Substitutions in a minibinder against histidyl-tRNA synthetase

The target was histidyl-tRNA synthetase from a Bacteroidota bacterium, possibly a single domain of it.

Target sequence: MKYTRIPSDELEKLEDEFVNFLVVNGITADDWVAIKENEPMNAAEIVDQFSDVVWESILRKTKYLNKIEDQSAYYFKCDLEKIFLIKIDKREEGAEQLSTSKEYHTIRELELFEMIQNGCTISEGEEFEKLNLA

Starting binder sequence: SMSFEEFKKAIEEALKIKDPKERFYAVIRAMKGFVPETLEELEEVLKILNKVKEEAKKNFKGFLLLRFLQLANLFEDLEERGKYLEEKEKQ

Structure prediction before any mutation:
Amino acid sequence: MKYTRIPSDELEKLEDEFVNFLVVNGITADDWVAIKENEPMNAAEIVDQFSDVVWESILRKTKYLNKIEDQSAYYFKCDLEKIFLIKIDKREEGAEQLSTSKEYHTIRELELFEMIQNGCTISEGEEFEKLNLA
Amino acid sequence: SMSFEEFKKAIEEALKIKDPKERFYAVIRAMKGFVPETLEELEEVLKILNKVKEEAKKNFKGFLLLRFLQLANLFEDLEERGKYLEEKEKQ
């Protein structure tokens, strides 16, 4: 699996999406109940496959990430080929702003996944774009 | 698919839910059950969805994966619907 498994309590909130995934893969709701009860390793594999579909969809739609720390704020713009950073360092006399960019080290979606797992959050880029215009 | 009046009633009921997570998903369920037939209906749907988005952003303090995905999917669907309705009404 490429990413992480969706916890079962969150899977319940994706019921419609999961049922549709099962149907597209030829699994009825009754089939799923039986698989869960009788084939726990197959059930786990199905959840893993669905989890990767969900993550891929989220990551492909992710355009901005933020990371807010006690002394620093990081605002990322996640373009197709490059990622742009605006970093704000909190200082006694005022905020210091630094800007840089890089190409993705690995596949874009995997790199964004790692960033999220390491404390980044998805945003709509309000902070990045405001700072970029200034 | 429900009618616009049924949709409005479903939204009113969803907005009465006290728990913010349950309220969000109740609104999403109503949105999935309604297909706007006019640009006026689409504008009402988008107005409600934008308010729900702004509330969700305030309450999240960052990332809630599933809420982002649900909102992104709905906005994409409504954008495609809007293009269809615009072309249909201009013909």
């Amino acid at each position: 699996m490429k990413y992480t498994r969706i916890p079962s309590d969150e899977l319940e909130k994706l019921e419609d999406e999961f049922v549709n995934f099962l149907v597209v893969n030829g699994i009825t709701a009754d089939d799923w109940v039986a698989i869960k009860e009788n084939e726990p390793m197959n059930a786990a594999e199905i959840v893993d496959q669905f989890s990767d579909v969900v993550w891929e969809s989220i990551l492909r739609k992710t355009k901005y990430l933020n990371k807010i720390e006690d002394q620093s704020a990081y605002y990322f713009k996640c373009d197709l080929e490059k990622i742009f950073l605006i970093k704000i360092d909190k200082r006694e006399e005022g905020a210091e702003q630094l800007s840089t960019s890089k190409e993705y080290h690995t596949i874009r979606e995997l790199e964004l996944f790692e960033m999220i797992q390491n404390g980044c959050t998805i945003s709509e880029g309000e902070e990045f774009e405001k700072l970029n215009l200034a | 698919s429900m009618s616009f009046e049924e949709f409005k009633k479903a939204i009113e009921e969803a907005l009465k839910i006290k728990d913010p997570k349950e309220r969000f998903y109740a609104v999403i369920r109503a949105m999935k059950g309604f297909v706007p037939e006019t640009l006026e209906e689409l504008e009402e749907v988008l107005k409600i969805l934008n308010k729900v988005k702004e509330e969700a952003k305030k309450n999240f303090k960052g990332f809630l994966l599933l809420r982002f995905l649900q909102l992104a999917n709905l906005f994409e669907d409504l954008e495609e619907r809007g293009k269809y309705l615009e072309e249909k009404e201009k013909q």

All structures and binding effects described here were computed, not measured.

Mutant 1. With binder glycine 62 changed to lysine, the design was predicted to perform worse against the target than the baseline, the starting sequence. The substitution put a long, positively charged side chain at a loop position that had none. Neither form had a reliable placement on the target, so no contact could explain the loss, and glycine stayed.

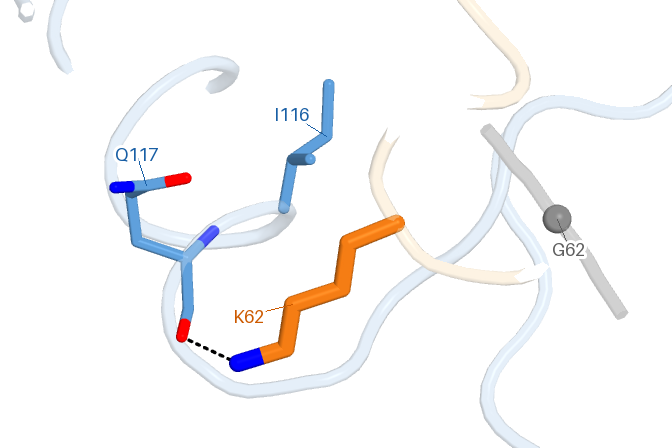
Glycine 62 to lysine near target Ile116 and Gln117 (blue), with the old binder laid onto the new pose, the old residue gray and the new side chain orange. Here and below, any dashes link polar atoms that lie close in one sampled model; the discussion ignores those that don't recur across predictions.

Mutant 2. Introduced into the baseline, leucine 66 to isoleucine and glutamine 70 to alanine produced a loss in predicted binding. Both lay in binder helix 4, where one moved a branch closer to the backbone and the other removed a polar amide. The binding geometry was uncertain before and after, leaving the cause open. Neither was kept.

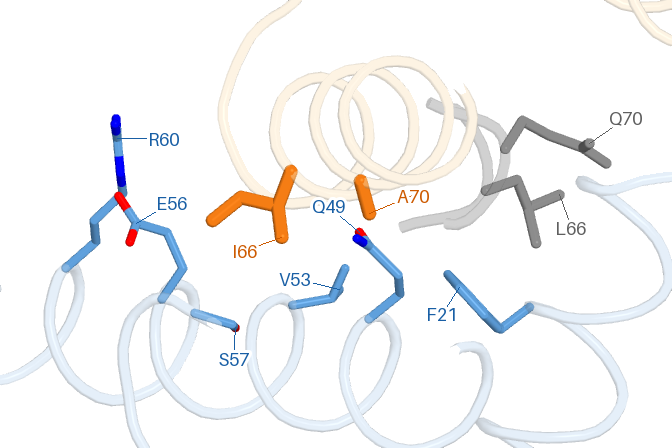
Leucine 66 to isoleucine and glutamine 70 to alanine, with the old binder laid onto the new pose, near target Phe21, Val53, Ser57 and Arg60.

Mutant 3. Lysine 57 to glutamate and leucine 69 to valine in the binder were expected to lower affinity for the target. The pair reversed a charge in helix 3 and shortened a hydrophobic side chain in helix 4. Without a dependable model of either complex, the loss could not be traced, and the baseline stood.

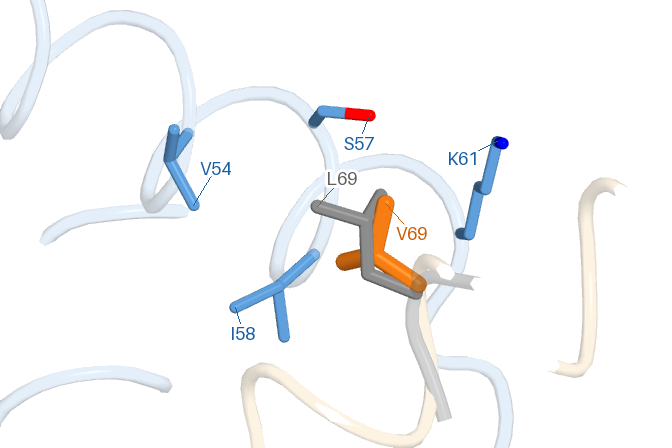
Leucine 69 to valine, with target Val54, Ser57, Ile58 and Lys61.

Mutant 4. Changing lysine 53 to arginine and glutamine 70 to histidine seemed to do little to computed binding. Arginine preserved the positive charge in binder helix 3, while histidine replaced an amide with a polar ring in helix 4. The binder still had no settled position on the target, and the pair was not adopted.

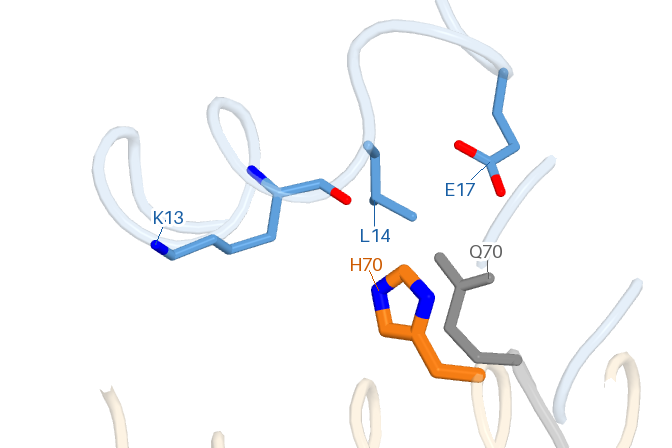
Glutamine 70 to histidine, with target Lys13, Leu14 and Glu17.

Mutant 5. The form carrying lysine 53 to arginine and leucine 69 to glutamate was predicted to perform worse than the baseline. Glutamate made the larger chemical change, putting an acid in place of a hydrophobic residue in binder helix 4. It was not tested alone, however, and no trustworthy contacts were available. Both substitutions were dropped.

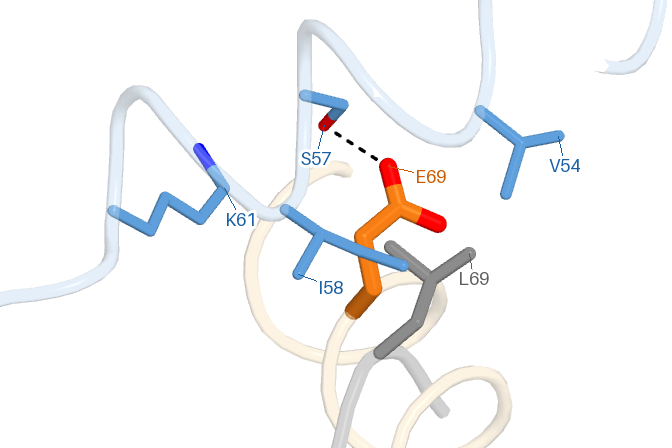
Leucine 69 to glutamate, with target Val54, Ser57, Ile58 and Lys61.

Mutant 6. Introduced alone, phenylalanine 68 to leucine produced a loss in modelled binding. Binder helix 4 gave up an aromatic ring for a smaller aliphatic group. The ring's size or shape may have mattered, but both complexes were too uncertain to show how. Phenylalanine was retained.

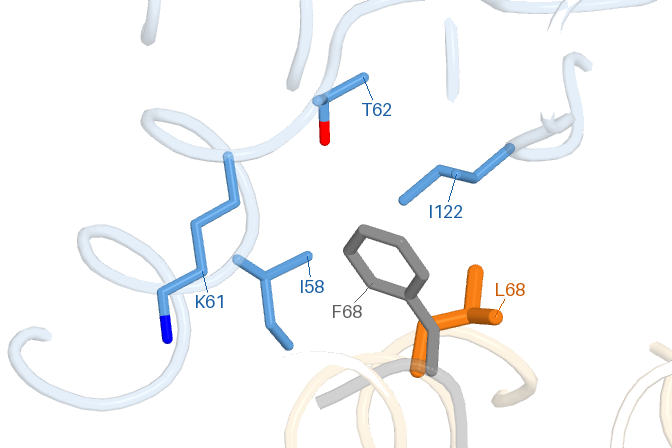
Phenylalanine 68 to leucine, with target Ile58, Lys61, Thr62 and Ile122.

Mutant 7. Phenylalanine 63 to tyrosine and leucine 65 to proline were expected to raise affinity greatly. For the first time, the binder took up a well-defined position. Its loop residue Tyr63 made a backbone-to-backbone hydrogen bond with target Ile122, lay against Ile122 and Glu124, and hydrogen bonded to Glu124. Binder Pro65, in helix 4, nestled against target Trp55, Ile58 and Ile122. Proline's compact nonpolar ring plausibly suited that hydrophobic patch, and its restricted backbone may have steadied the beginning of the helix. This mutant could not separate the two contributions, and both substitutions entered the baseline.

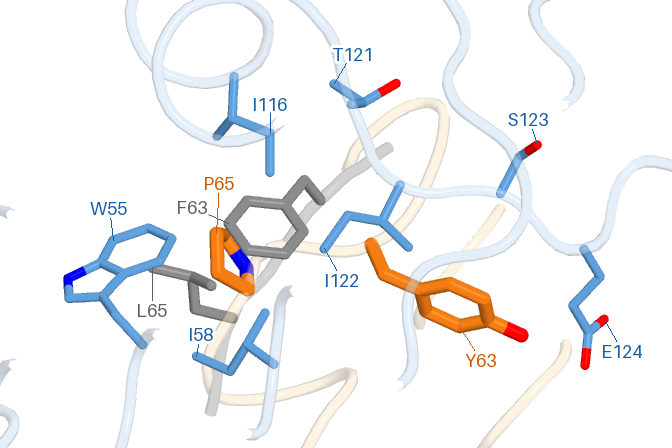
Phenylalanine 63 to tyrosine and leucine 65 to proline, with target Trp55, Ile58, Ile122 and Glu124.

Mutant 8. The phenylalanine 68 to leucine change, repeated on the new baseline, seemed to hurt predicted binding badly. Binder Phe68 had rested against target Lys61, Thr62 and Ile122, and with leucine the complex was no longer reliably defined. The broad ring probably spanned these residues in a way that leucine could not, so hydrophobicity alone appeared insufficient. Phe68 stayed.

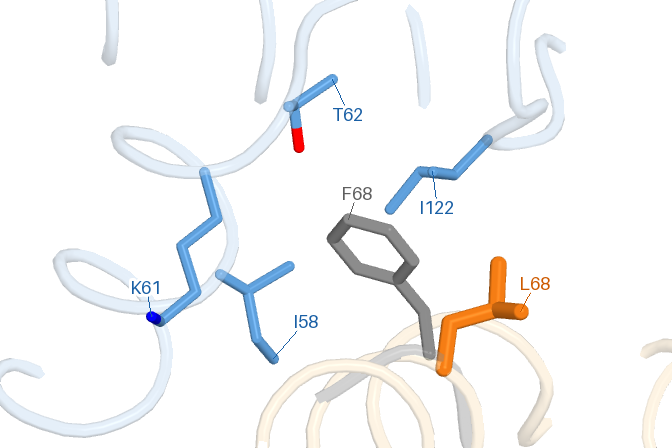
Phenylalanine 68 to leucine, beside target Ile58, Lys61, Thr62 and Ile122.

Mutant 9. With phenylalanine 60 changed to leucine and lysine 61 to arginine, the binder was computed to perform on a par with the baseline. Loop position 60 only grazed target Thr121 with either side chain. Binder Lys61 had a backbone hydrogen bond with target Thr121, whereas Arg61 had one with target Asn66 and leaned on target Ile68. The loop seemed to trade one contact for others of similar value, and the baseline was unchanged.

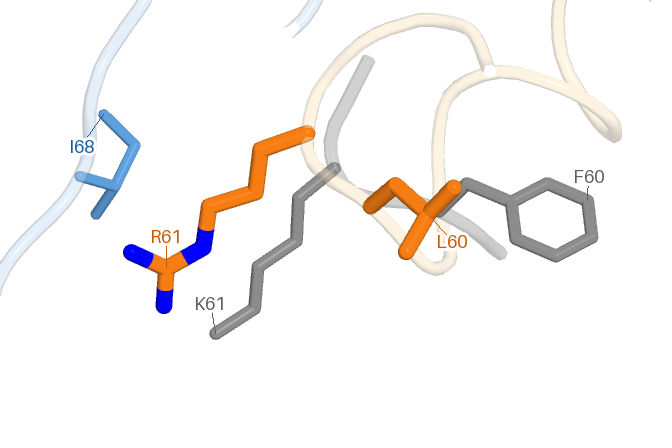
Lysine 61 to arginine and phenylalanine 60 to leucine, with target Ile68.

Mutant 10. Introduced together, leucine 66 to arginine and phenylalanine 68 to leucine produced a large loss in predicted binding. Binder Leu66 had touched target Ile6 and Glu10, while Phe68 had covered target Lys61, Thr62 and Ile122. The mutant had no convincing binding mode. Since the substitution at 68 had already been very damaging alone, the result said little about arginine. The pair was discarded.

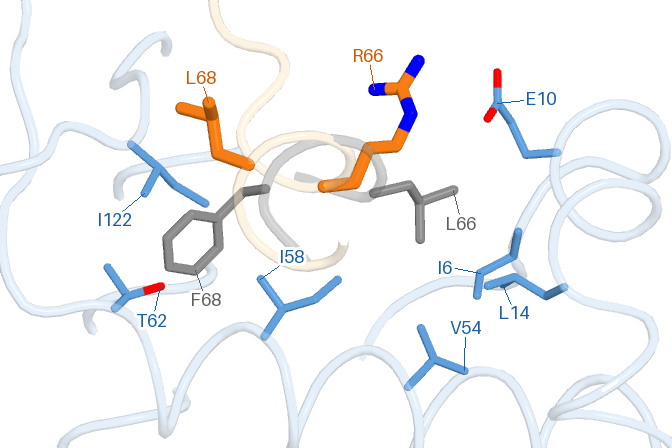
Leucine 66 to arginine and phenylalanine 68 to leucine, with the mutant laid onto the earlier design's pose, near target Ile6, Glu10, Thr62 and Ile122.

Mutant 11. Leucine 66 to glutamine in the binder was expected to lower affinity sharply. Leucine's packing against target Ile6 and Glu10 gave way to a complex with no reliable arrangement. Glutamine is close to leucine in size but polar, so the likely problem was the cost of burying an amide where a hydrocarbon had fitted. The substitution was not kept.

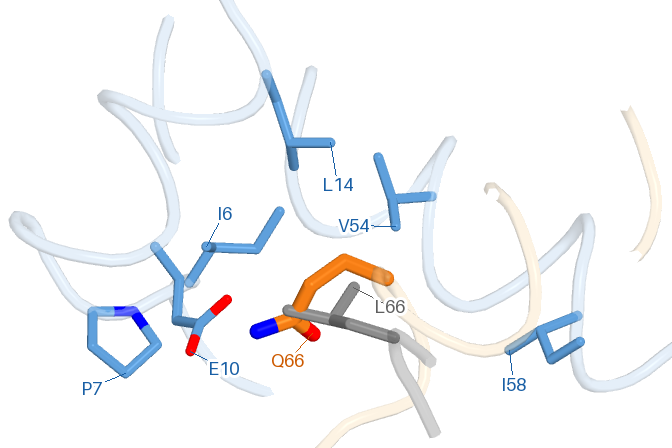
Leucine 66 to glutamine, with target Ile6, Pro7, Glu10, Leu14, Val54 and Ile58.

Mutant 12. Changing leucine 69 to tyrosine and glutamine 70 to tryptophan seemed to help modelled binding greatly. In binder helix 4, Leu69 had lain against target Ile58 and Lys61, while Tyr69 kept Ile58 and reached Leu14 and Val54 instead of Lys61. Binder Gln70 had hydrogen bonded to the backbone of target Lys13, and Trp70 exchanged that bond for packing against target Leu14 and Glu17. The larger rings probably buried more of the nonpolar surface on the target's helices, though their separate shares were unknown. Elsewhere, binder Tyr25 met target Glu10, binder Lys32 formed a salt bridge with target Asp16, and binder Lys61 reached target Ile68, while binder Pro65 lost touch with target Ile122. This mutant became the baseline.

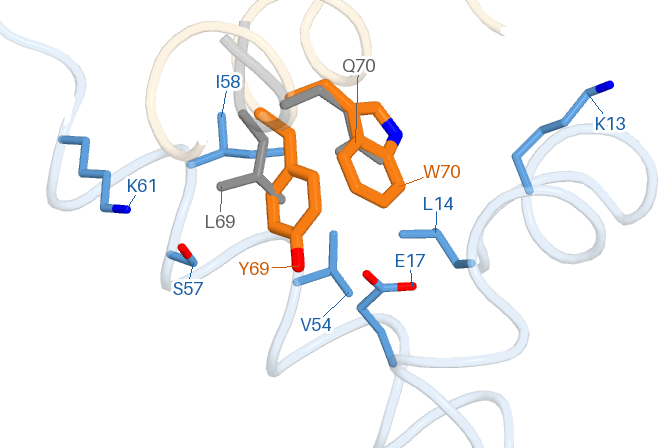
Leucine 69 to tyrosine and glutamine 70 to tryptophan, with target Lys13, Leu14, Glu17, Val54, Ile58 and Lys61.

Mutant 13. The form carrying lysine 53 to arginine and proline 65 to histidine was predicted to perform far worse than the baseline. Binder Lys53 had lain against target Glu124 in a salt bridge, and Pro65 had sat against target Trp55 and Ile58. The mutant could not be placed with confidence. Arginine retained the charge needed for a salt bridge, which made the bulkier, more polar histidine the likelier cause, although the pairing left this unproven. Neither was carried forward.

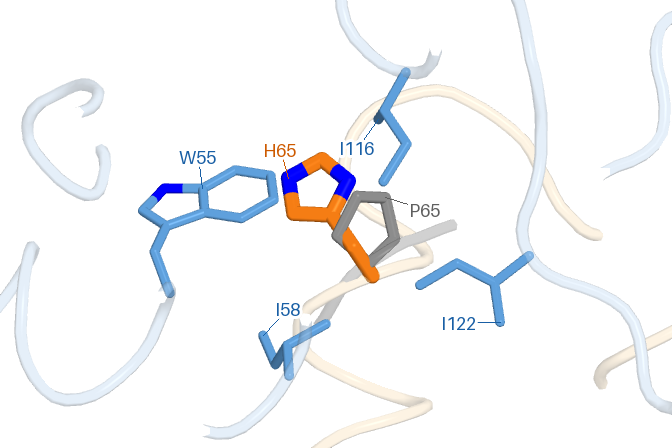
Proline 65 to histidine, with target Trp55, Ile58, Ile116 and Ile122.

Mutant 14. Introduced into the baseline, proline 65 to serine produced a large loss in computed binding. With the ring that had contacted target Trp55 and Ile58 removed, the binder's position again became uncertain. Serine is small, so crowding was an unlikely explanation. The position more probably needed proline's nonpolar surface, its rigidity or both, which histidine had also lacked. Pro65 remained.

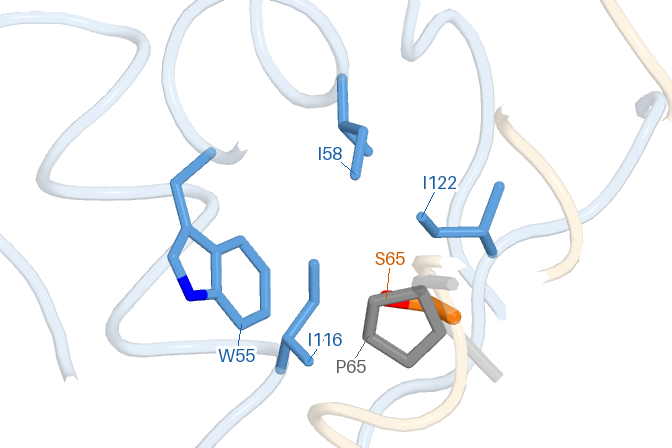
Proline 65 to serine, with target Trp55, Ile58, Ile116 and Ile122.

Mutant 15. Glycine 62 to asparagine and tryptophan 70 to leucine were expected to lower affinity greatly. Binder Gly62 had brushed target Thr121 and Ile122, and asparagine made no consistent contact. Leu70 kept tryptophan's contact with target Leu14 but not with Glu17. Binder Lys21 also lost a salt bridge to target Asp9, and binder Tyr25 and Lys61 came away from target Glu10 and Ile68, respectively. New packing of binder Lys57, Pro65 and Phe68 against target Glu124, Ile122 and Ile58, in that order, did not compensate. The binder may have shifted through loss of the large ring, of glycine's flexibility, or of both. The baseline stood.

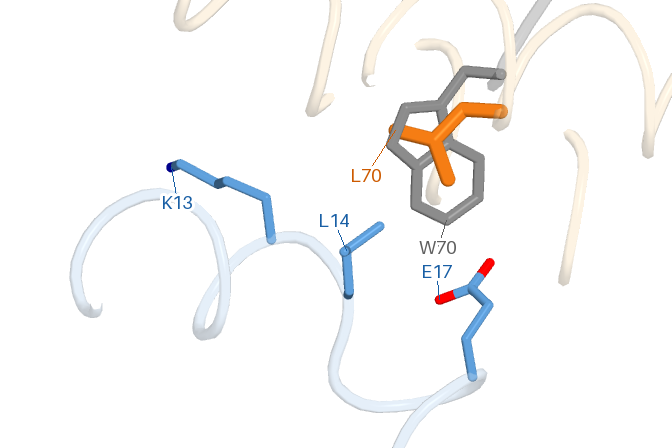
Tryptophan 70 to leucine, with target Lys13, Leu14 and Glu17.

Mutant 16. The asparagine 73 to aspartate change seemed to hurt predicted binding severely. Asn73, in binder helix 4, had hydrogen bonded to target Lys61. Aspartate scarcely reached that lysine, and binder Glu76 stopped packing against it too. An acid near a lysine might have looked attractive, but no salt bridge replaced the hydrogen bond. Repulsion from Glu76, about a helical turn away, or the cost of stripping water from a charge may have contributed. Asparagine was kept.

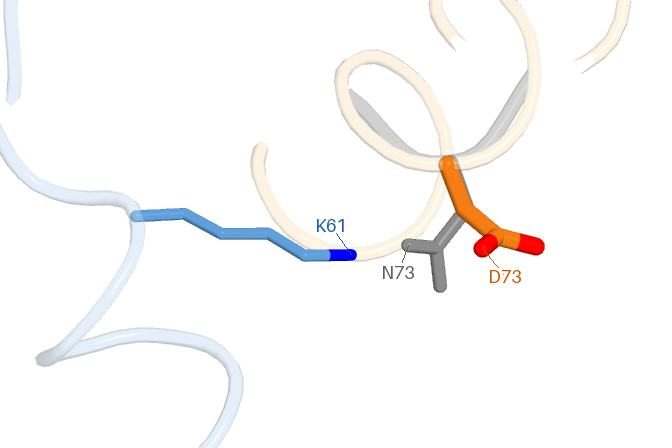
Asparagine 73 to aspartate, with target Lys61.

Mutant 17. Against the target, the leucine 66 to phenylalanine form was predicted to perform better than the baseline. In this background, binder Leu66 had contacted only target Glu10, whereas Phe66 also reached Ile6, Pro7, Trp55 and Ile58. Binder Pro65 gained contact with target Ile116, and binder Phe60 gained a backbone hydrogen bond with target Thr121. The ring appeared to fill a largely hydrophobic recess that leucine had only partly occupied, consistent with the poor result for glutamine. Phe66 joined the baseline.

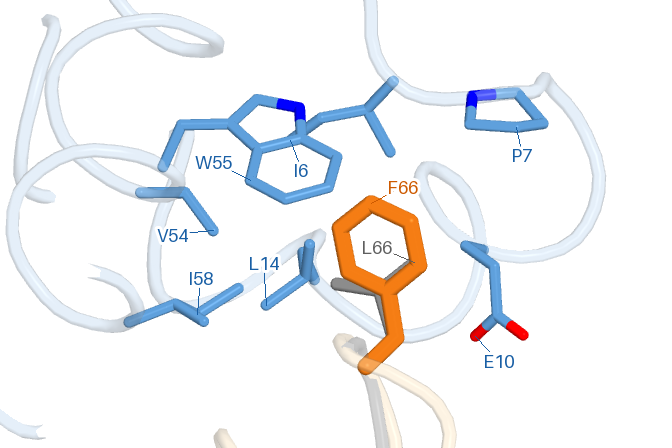
Leucine 66 to phenylalanine, with target Ile6, Pro7, Glu10, Trp55 and Ile58.

Mutant 18. Introduced together, lysine 61 to leucine and tyrosine 63 to phenylalanine produced essentially no net change in modelled binding. Binder Leu61 preserved the backbone hydrogen bonds with target Asn66 and Thr121 and the packing against Ile68. Binder Phe63 kept the backbone bond to target Ile122 and still lay against Ile122 and Glu124, but lost the Ser123 contact and the hydrogen bond to Glu124. Binder Glu54 also came near the like-charged target Glu124. Tyrosine's hydroxyl thus seemed dispensable here, hinting that proline had mattered more in mutant 7. The pair was not adopted.

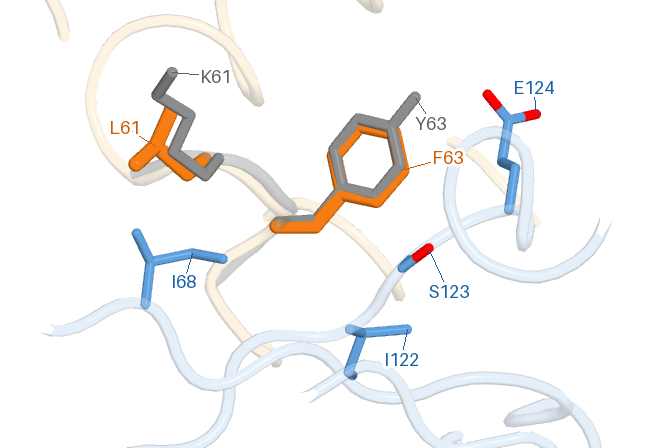
Tyrosine 63 to phenylalanine and lysine 61 to leucine, with target Ile68, Ile122, Ser123 and Glu124.

The best design overall was mutant 17, which carried Tyr63, Pro65, Phe66, Tyr69 and Trp70 as its substitutions. It had a confidently modelled interface and was predicted to bind far better than the starting binder.

Final binder sequence: SMSFEEFKKAIEEALKIKDPKERFYAVIRAMKGFVPETLEELEEVLKILNKVKEEAKKNFKGYLPFRFYWLANLFEDLEERGKYLEEKEKQ

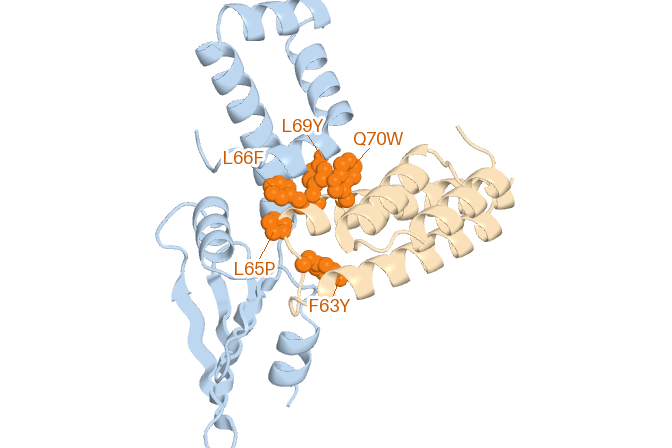
The whole final complex, with the target pale blue, the binder pale orange and the side chains that differ from the start as orange spheres.

For this target, the predictions favored a hydrophobic, largely aromatic face on binder helix 4. They preferred proline at 65 against target Trp55, Ile58 and Ile116, phenylalanine at 66 among target Ile6, Pro7, Trp55 and Ile58, and phenylalanine at 68 against target Lys61 and Ile122. Tyrosine at 69 and tryptophan at 70 were favored as a pair, covering target Leu14, Glu17, Val54 and Ile58. At 73, a neutral amide suited target Lys61 better than an acid did.

The binder's preceding loop was held by backbone hydrogen bonds with target Asn66, Thr121 and Ile122. It tolerated the side chains tried at 60 and 61, and apparently either tyrosine or phenylalanine at 63. Around this core, binder Lys21, Lys32, Lys53, Lys57 and Arg67 formed modelled salt bridges with the target's acidic residues Asp9, Glu10, Asp16, Glu17, Glu124 and Glu126, although none of these binder positions was tested alone.

The predictions argued against polar residues at binder positions 65 and 66, leucine at 68 and aspartate at 73. On less direct evidence, they also favored keeping glycine at 62 and avoiding smaller side chains at 69 and 70.